# Reading a minibinder interface on a type-4 uracil-DNA glycosylase

The target is a bacterial type-4 uracil-DNA glycosylase, an enzyme that removes uracil from DNA. The binder is a 64-residue minibinder. Structures and outcomes alike are computed predictions, and only experiments could confirm any effect on binding.

Target sequence: MADWTSLENECLPCRKCSLGDTRTHVVFGTGSRTAEVMFIGEGPGENEDLQGEPFVGRAGKLLDDMLSIIGLDRKKNIYIANIVKCRPPGNRDPLNIEQDACVGYLQAQIALLKPKIIVFLGRISATRLIGGDFKITRDHGKWFERDGIQMTAIYHPAALLRDPRRRPETFVDLKAIQSKIRELCSHTYTD

Starting design: MEDLYLKIYPKDGKVRLEIRVRLEKDSSLLKKYGFKDGDTIAEEVFDTKEEAEEQAEKIKKFFS

The starting design sits on a mostly helical patch of the target. Its helix 2 supplies F62, which packs on the target's L62, M66, I69, L160, R167, T170 and F171, while its neighbor F63 covers R167, P168 and F171. Around them, K61 and E44 form salt bridges with the target's D65 and K175, K58 hydrogen-bonds to S68, and the side chain of Q55 hydrogen-bonds to the backbone of I69. Each variant below is compared with the incumbent, the best design so far, and replaces it only if it is predicted to be better.

1. What happens if the two neighboring aromatics on helix 2 become polar, F62Q + F63Q? Between them they cover most of the greasy surface described above, and the backbone of F62 also hydrogen-bonds to R167. Predicted affinity decreases sharply, and the incumbent stays. The model no longer places the binder reliably, so no new contacts can be read. Glutamine is probably too polar to replace aromatic packing here, though the pair doesn't show which loss matters more.

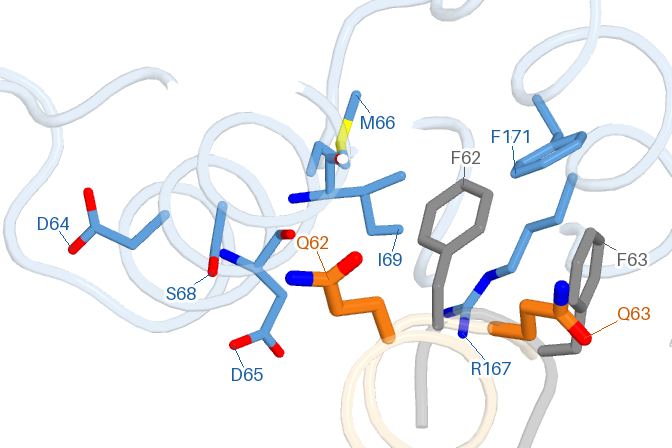
Close-up of F62Q + F63Q laid onto the earlier design's pose, with the old side chains gray, the new ones orange and target residues including M66, I69, R167 and F171 blue. The close-ups each come from a single predicted structure, whose polar contacts are dashed; some don't hold up in repeat predictions, and the text doesn't count them.

2. Can larger aromatics help, with L29Y on helix 1 and F63W on helix 2? L29 only grazes the target's E169; F63 packs on R167, P168 and F171. The variant scores far below the incumbent, which is kept. Y29 now packs on R165, but W63 keeps only P168, and contacts from L4 and the S64 backbone disappear. Tryptophan's bulk may fit poorly at 63, although L29Y could share the blame.

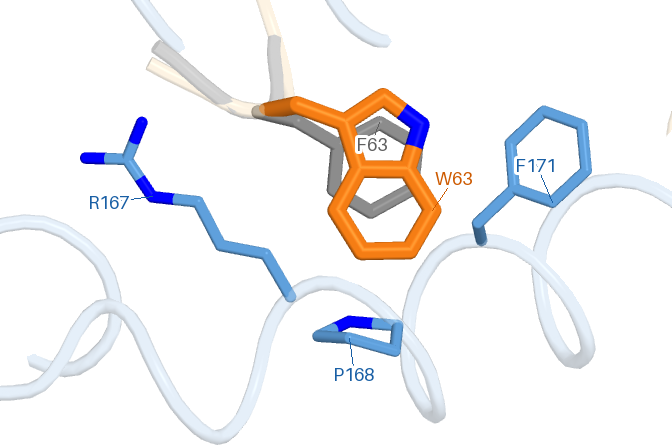
Close-up of F63W with the target's R167, P168 and F171.

3. What if position 63 shrinks instead, F63L, alongside F35Y in a loop? F63 has the same three partners as before, and F35 has no steady contact. Predicted affinity increases, and this variant becomes the incumbent. L63 still packs on R167 and P168 but gives up F171, while Y35 just brushes V172. A smaller greasy side chain may suit this spot better, but the two mutations are not separated.

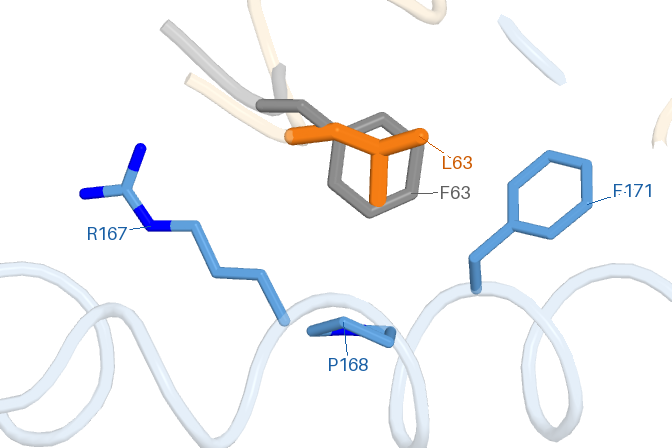
Close-up of F63L with the target's R167, P168 and F171.

4. How does the incumbent respond to E2D, V21A and R22E in loops plus S28A on helix 1? Of the four old residues, only S28 comes near the target, lightly touching E169. The variant scores above the incumbent and takes its place. D2 now packs on P168 and A28 on E169, M1 reaches R165, and the side chain of K32 hydrogen-bonds to the backbone of H140. Positions 21 and 22 still touch nothing. The added contacts may explain the gain, but no single mutation can be credited.

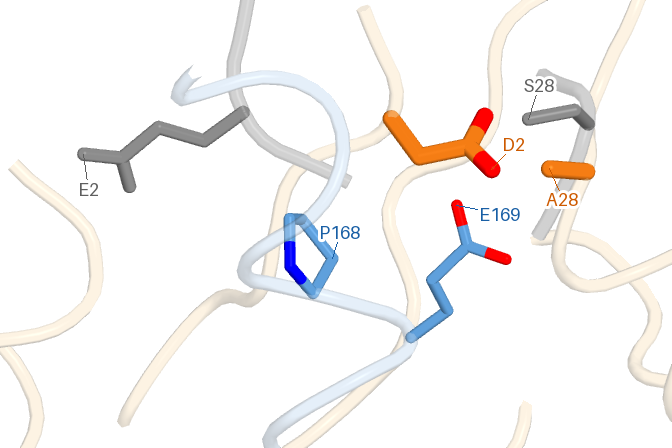
Close-up of E2D + S28A, the old binder laid onto the new pose, with the target's P168 and E169.

5. What do Y35G in the loop and Q55M on helix 2 do? Y35 packs on V172, and the side chain of Q55 hydrogen-bonds to the backbone of I69. Predicted affinity decreases by a large margin, so the incumbent holds. G35 touches nothing; M55 packs on I69 without the hydrogen bond. Y33 also loses its packing on E169, and K58 its hydrogen bond to S68. Methionine's side chain cannot replace glutamine's polar contact, a likely part of the loss, as is the missing tyrosine.

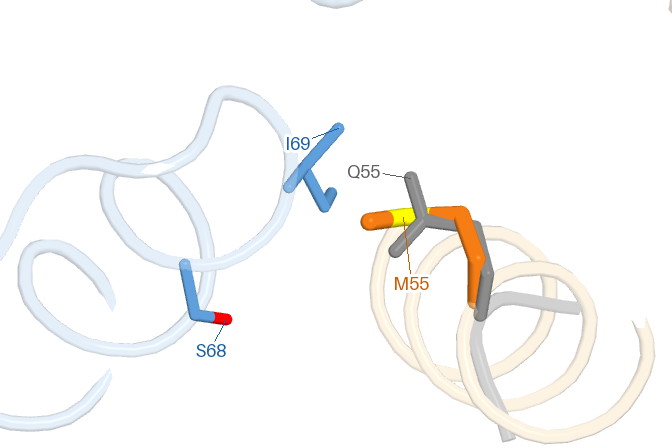
Close-up of Q55M with the target's S68 and I69.

6. What follows from D2K in the loop with A28S, K32T and Y33D on helix 1? D2 packs on P168 and A28 on E169. K32 packs on H140, and its side chain hydrogen-bonds to the backbone of R138 and H140. Y33 packs on E169 and V172 and hydrogen-bonds to D173 and the backbone of E169. The variant scores below the incumbent, which remains. S28 gains a hydrogen bond to the backbone of R165, but T32 only grazes the target, and K2 and D33 have no steady contact. Aspartate is small and negatively charged beside the target's own acids, E169 and D173, which plausibly hurts.

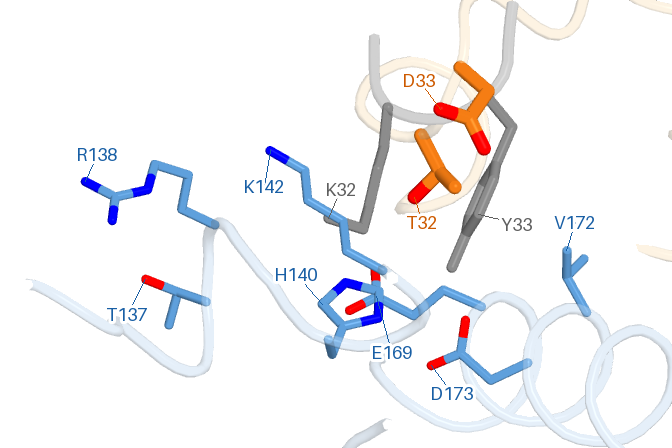
Close-up of K32T + Y33D with target residues including R138, H140, E169, V172 and D173.

7. Can mutations away from the interface matter: D3K and Y5P in the N-terminal loop, and K49L on helix 2? None of the old residues has a steady target contact. Predicted affinity increases, and the variant becomes the incumbent. The new residues touch nothing either, and L63 even loses its packing on P168. The contacts do not explain this gain.

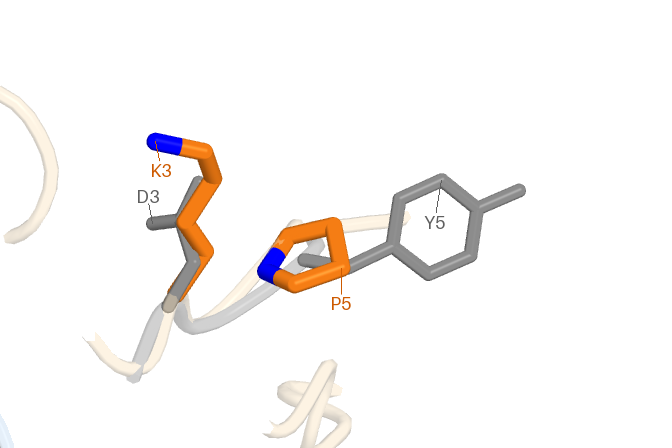
Close-up of D3K + Y5P, with no target residue close enough to be drawn.

8. And two more such positions, E18R on strand 2 and A21P in a loop? Neither old residue contacts the target. This time the variant scores far below the incumbent, which stays in place. R18 and P21 make no contacts; A28 loses E169, while K32 gains a hydrogen bond to H140 and L63 regains P168. Proline restricts the backbone, so it may disturb the binder's fold, but E18R could be equally responsible.

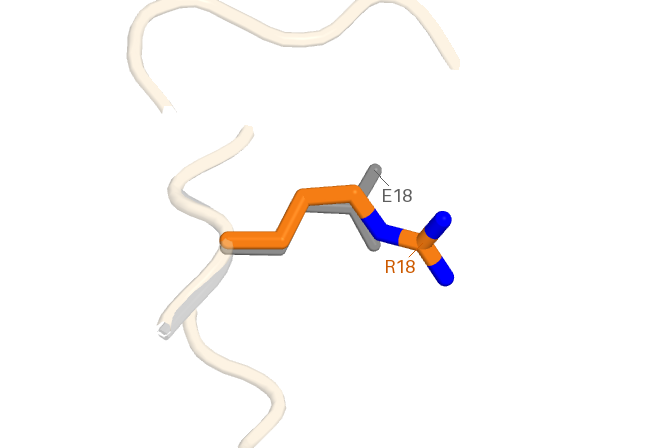
Close-up of E18R, with no target residue close enough to be drawn.

9. Would greasier side chains on helix 1 help, L29F + K32L? L29 now packs on P168 and E169, and K32 holds the backbone of R138 and H140. Predicted affinity decreases greatly; the incumbent is unchanged. F29 adds V172 to its partners, and L32 still packs on H140 but makes no hydrogen bonds. Leucine cannot supply lysine's polar contacts, which may outweigh the extra packing.

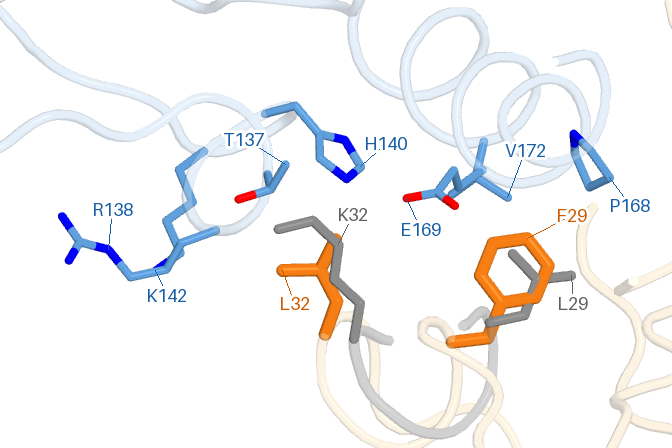
Close-up of L29F + K32L with target residues including R138, H140, P168, E169 and V172.

10. What about M1R in the loop, K32T on helix 1, and Q55N + I59M on helix 2? M1 packs on R165 and I59 on I69 and F171; K32 and Q55 make the backbone hydrogen bonds already described. The variant falls far below the incumbent, which stands. R1 packs on P164 and R165 and hydrogen-bonds to the backbone of P164, and M59 keeps both partners, yet T32 and N55 touch nothing. Both replacements are shorter, which probably costs them their reach.

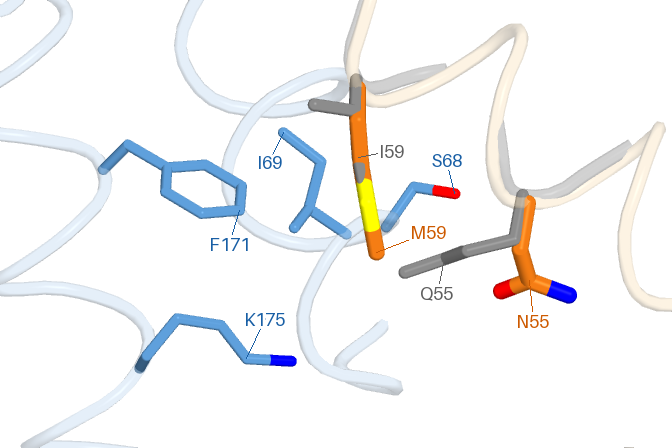
Close-up of Q55N + I59M with the target's S68, I69, F171 and K175.

11. How much do subtle swaps matter: D2E in the loop, I19L on strand 2, I59V on helix 2? D2 packs on P168, I19 on F171, and I59 on I69 and F171. Predicted affinity drops substantially, and the incumbent survives. E2 and L19 keep their partners, but V59 loses I69, and L4 loses F171. Valine is shorter than isoleucine, a plausible contributor, though these small contact changes hardly account for so large a fall.

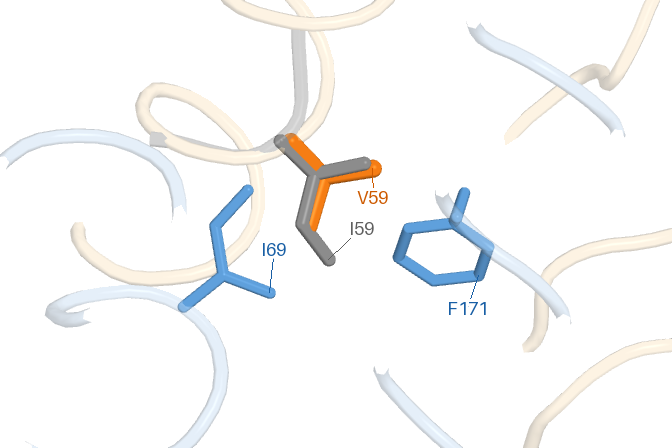
Close-up of I59V with the target's I69 and F171.

12. What if M1S and L4H in the N-terminal loop join K32F on helix 1 and S64T at the C-terminus? M1 packs on R165, L4 on P168 and F171, K32 holds R138 and H140, and the S64 backbone hydrogen-bonds to R167. The variant scores far below the incumbent, which is retained. F32 packs on R138 and H140, H4 keeps only P168, and S1 and T64 lose contact. Phenylalanine cannot replace lysine's hydrogen bonds, one likely cost among several.

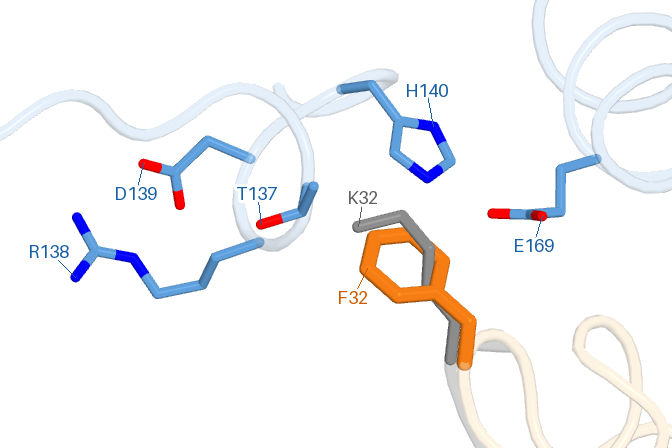
Close-up of K32F with target residues including R138, D139, H140 and E169.

13. Can the greasy patch be rearranged with L4A in the loop and K61F + F62L on helix 2? L4 packs on P168 and F171, K61 pairs with D65, and F62 has its broad set of partners. Predicted affinity decreases heavily, leaving the incumbent as it was. The whole pose shifts: F61 packs on L62 and R167, L62 of the binder keeps only M66, I69, R167 and F171, and A4 touches nothing. Losing the charge pair and aromatic bulk together may unsettle the placement.

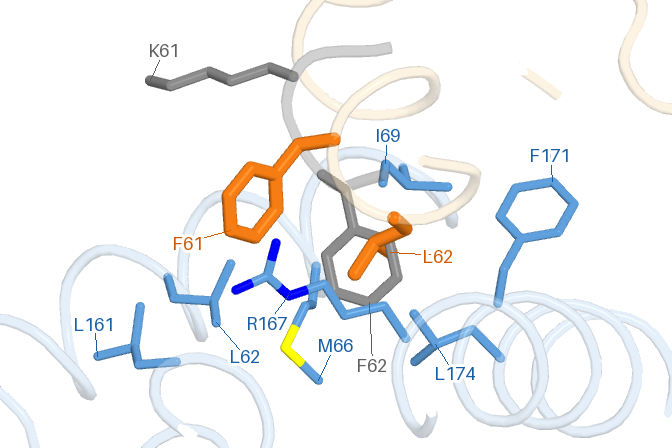
Close-up of K61F + F62L with target residues including L62, M66, I69, R167 and F171.

14. Is a gentler change at 62 tolerated, F62Y, with I19F on strand 2 and Q55N on helix 2? F62 and Q55 have their usual contacts, and I19 packs on F171. The variant scores below the incumbent, which keeps its place. Y62 gains a side-chain hydrogen bond to the backbone of R167 but loses L160 and T170; F19 and N55 keep their partners. Tyrosine's polar hydroxyl may sit less well in greasy surroundings, though the other mutations blur the picture.

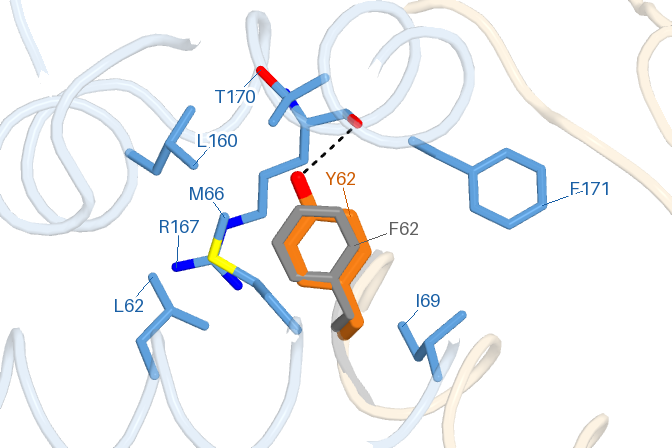
Close-up of F62Y with target residues including L62, M66, I69, L160, R167, T170 and F171.

15. Finally, what if F62N + L63Y changes both neighbors on helix 2? F62 has its broad contacts, and L63 packs on R167. Predicted affinity decreases severely, so the incumbent remains. No dependable placement emerges, and no contacts can be read. Asparagine is small and polar, a likely poor stand-in for phenylalanine, but the effect of L63Y is not isolated.

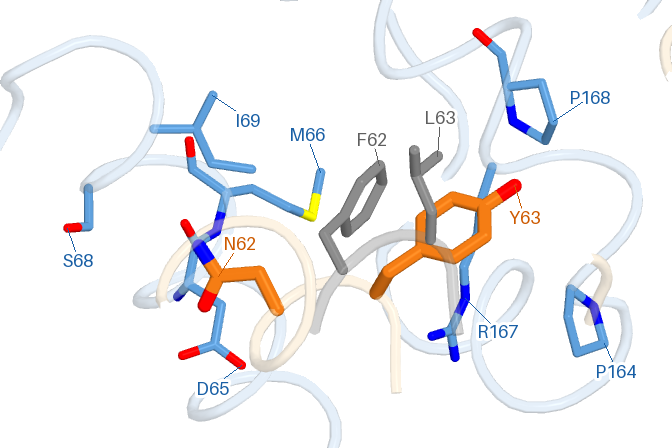
Close-up of F62N + L63Y laid onto the earlier design's pose, with target residues including M66, I69, R167 and P168.

The overall best is therefore the variant from question 7, which carries E2D, D3K, Y5P, V21A, R22E, S28A, F35Y, K49L and F63L. It is predicted to bind far better than the starting design.

Final design: MDKLPLKIYPKDGKVRLEIRAELEKDSALLKKYGYKDGDTIAEEVFDTLEEAEEQAEKIKKFLS

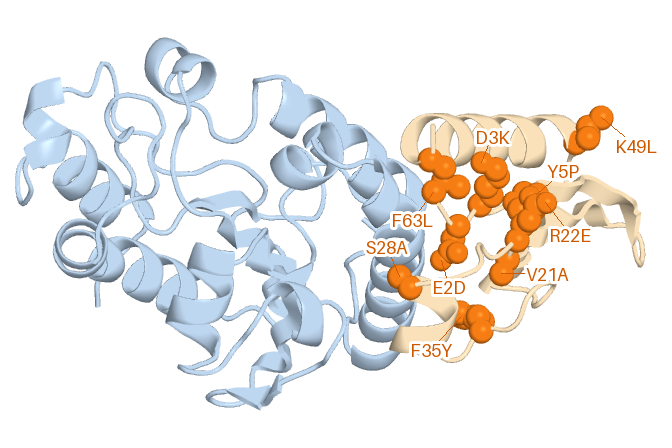
The whole final complex, with the target pale blue, the binder pale orange and the side chains that differ from the start as orange spheres.

What does this target want from a binder? The predictions favor a large, greasy aromatic at 62, set against L62, M66, I69, L160 and F171: every variant that replaces F62 falls, with tyrosine falling less than glutamine, asparagine or leucine, though always in company. At 63, leucine appears in a gain, while glutamine, tryptophan and tyrosine appear only in losses. Around this core, the predictions favor keeping lysine at 32 for the backbone of R138 and H140, glutamine at 55 for the backbone of I69, and isoleucine at 19 and 59 for F171. K61 opposite D65 and Y33 beside E169 and D173 also look worth keeping, each on the evidence of one mixed variant. Avoid polar side chains at 62, an acid at 33, and, more tentatively, proline at 21. Finally, contacts are not the whole story: one gain came from residues that never touch the target.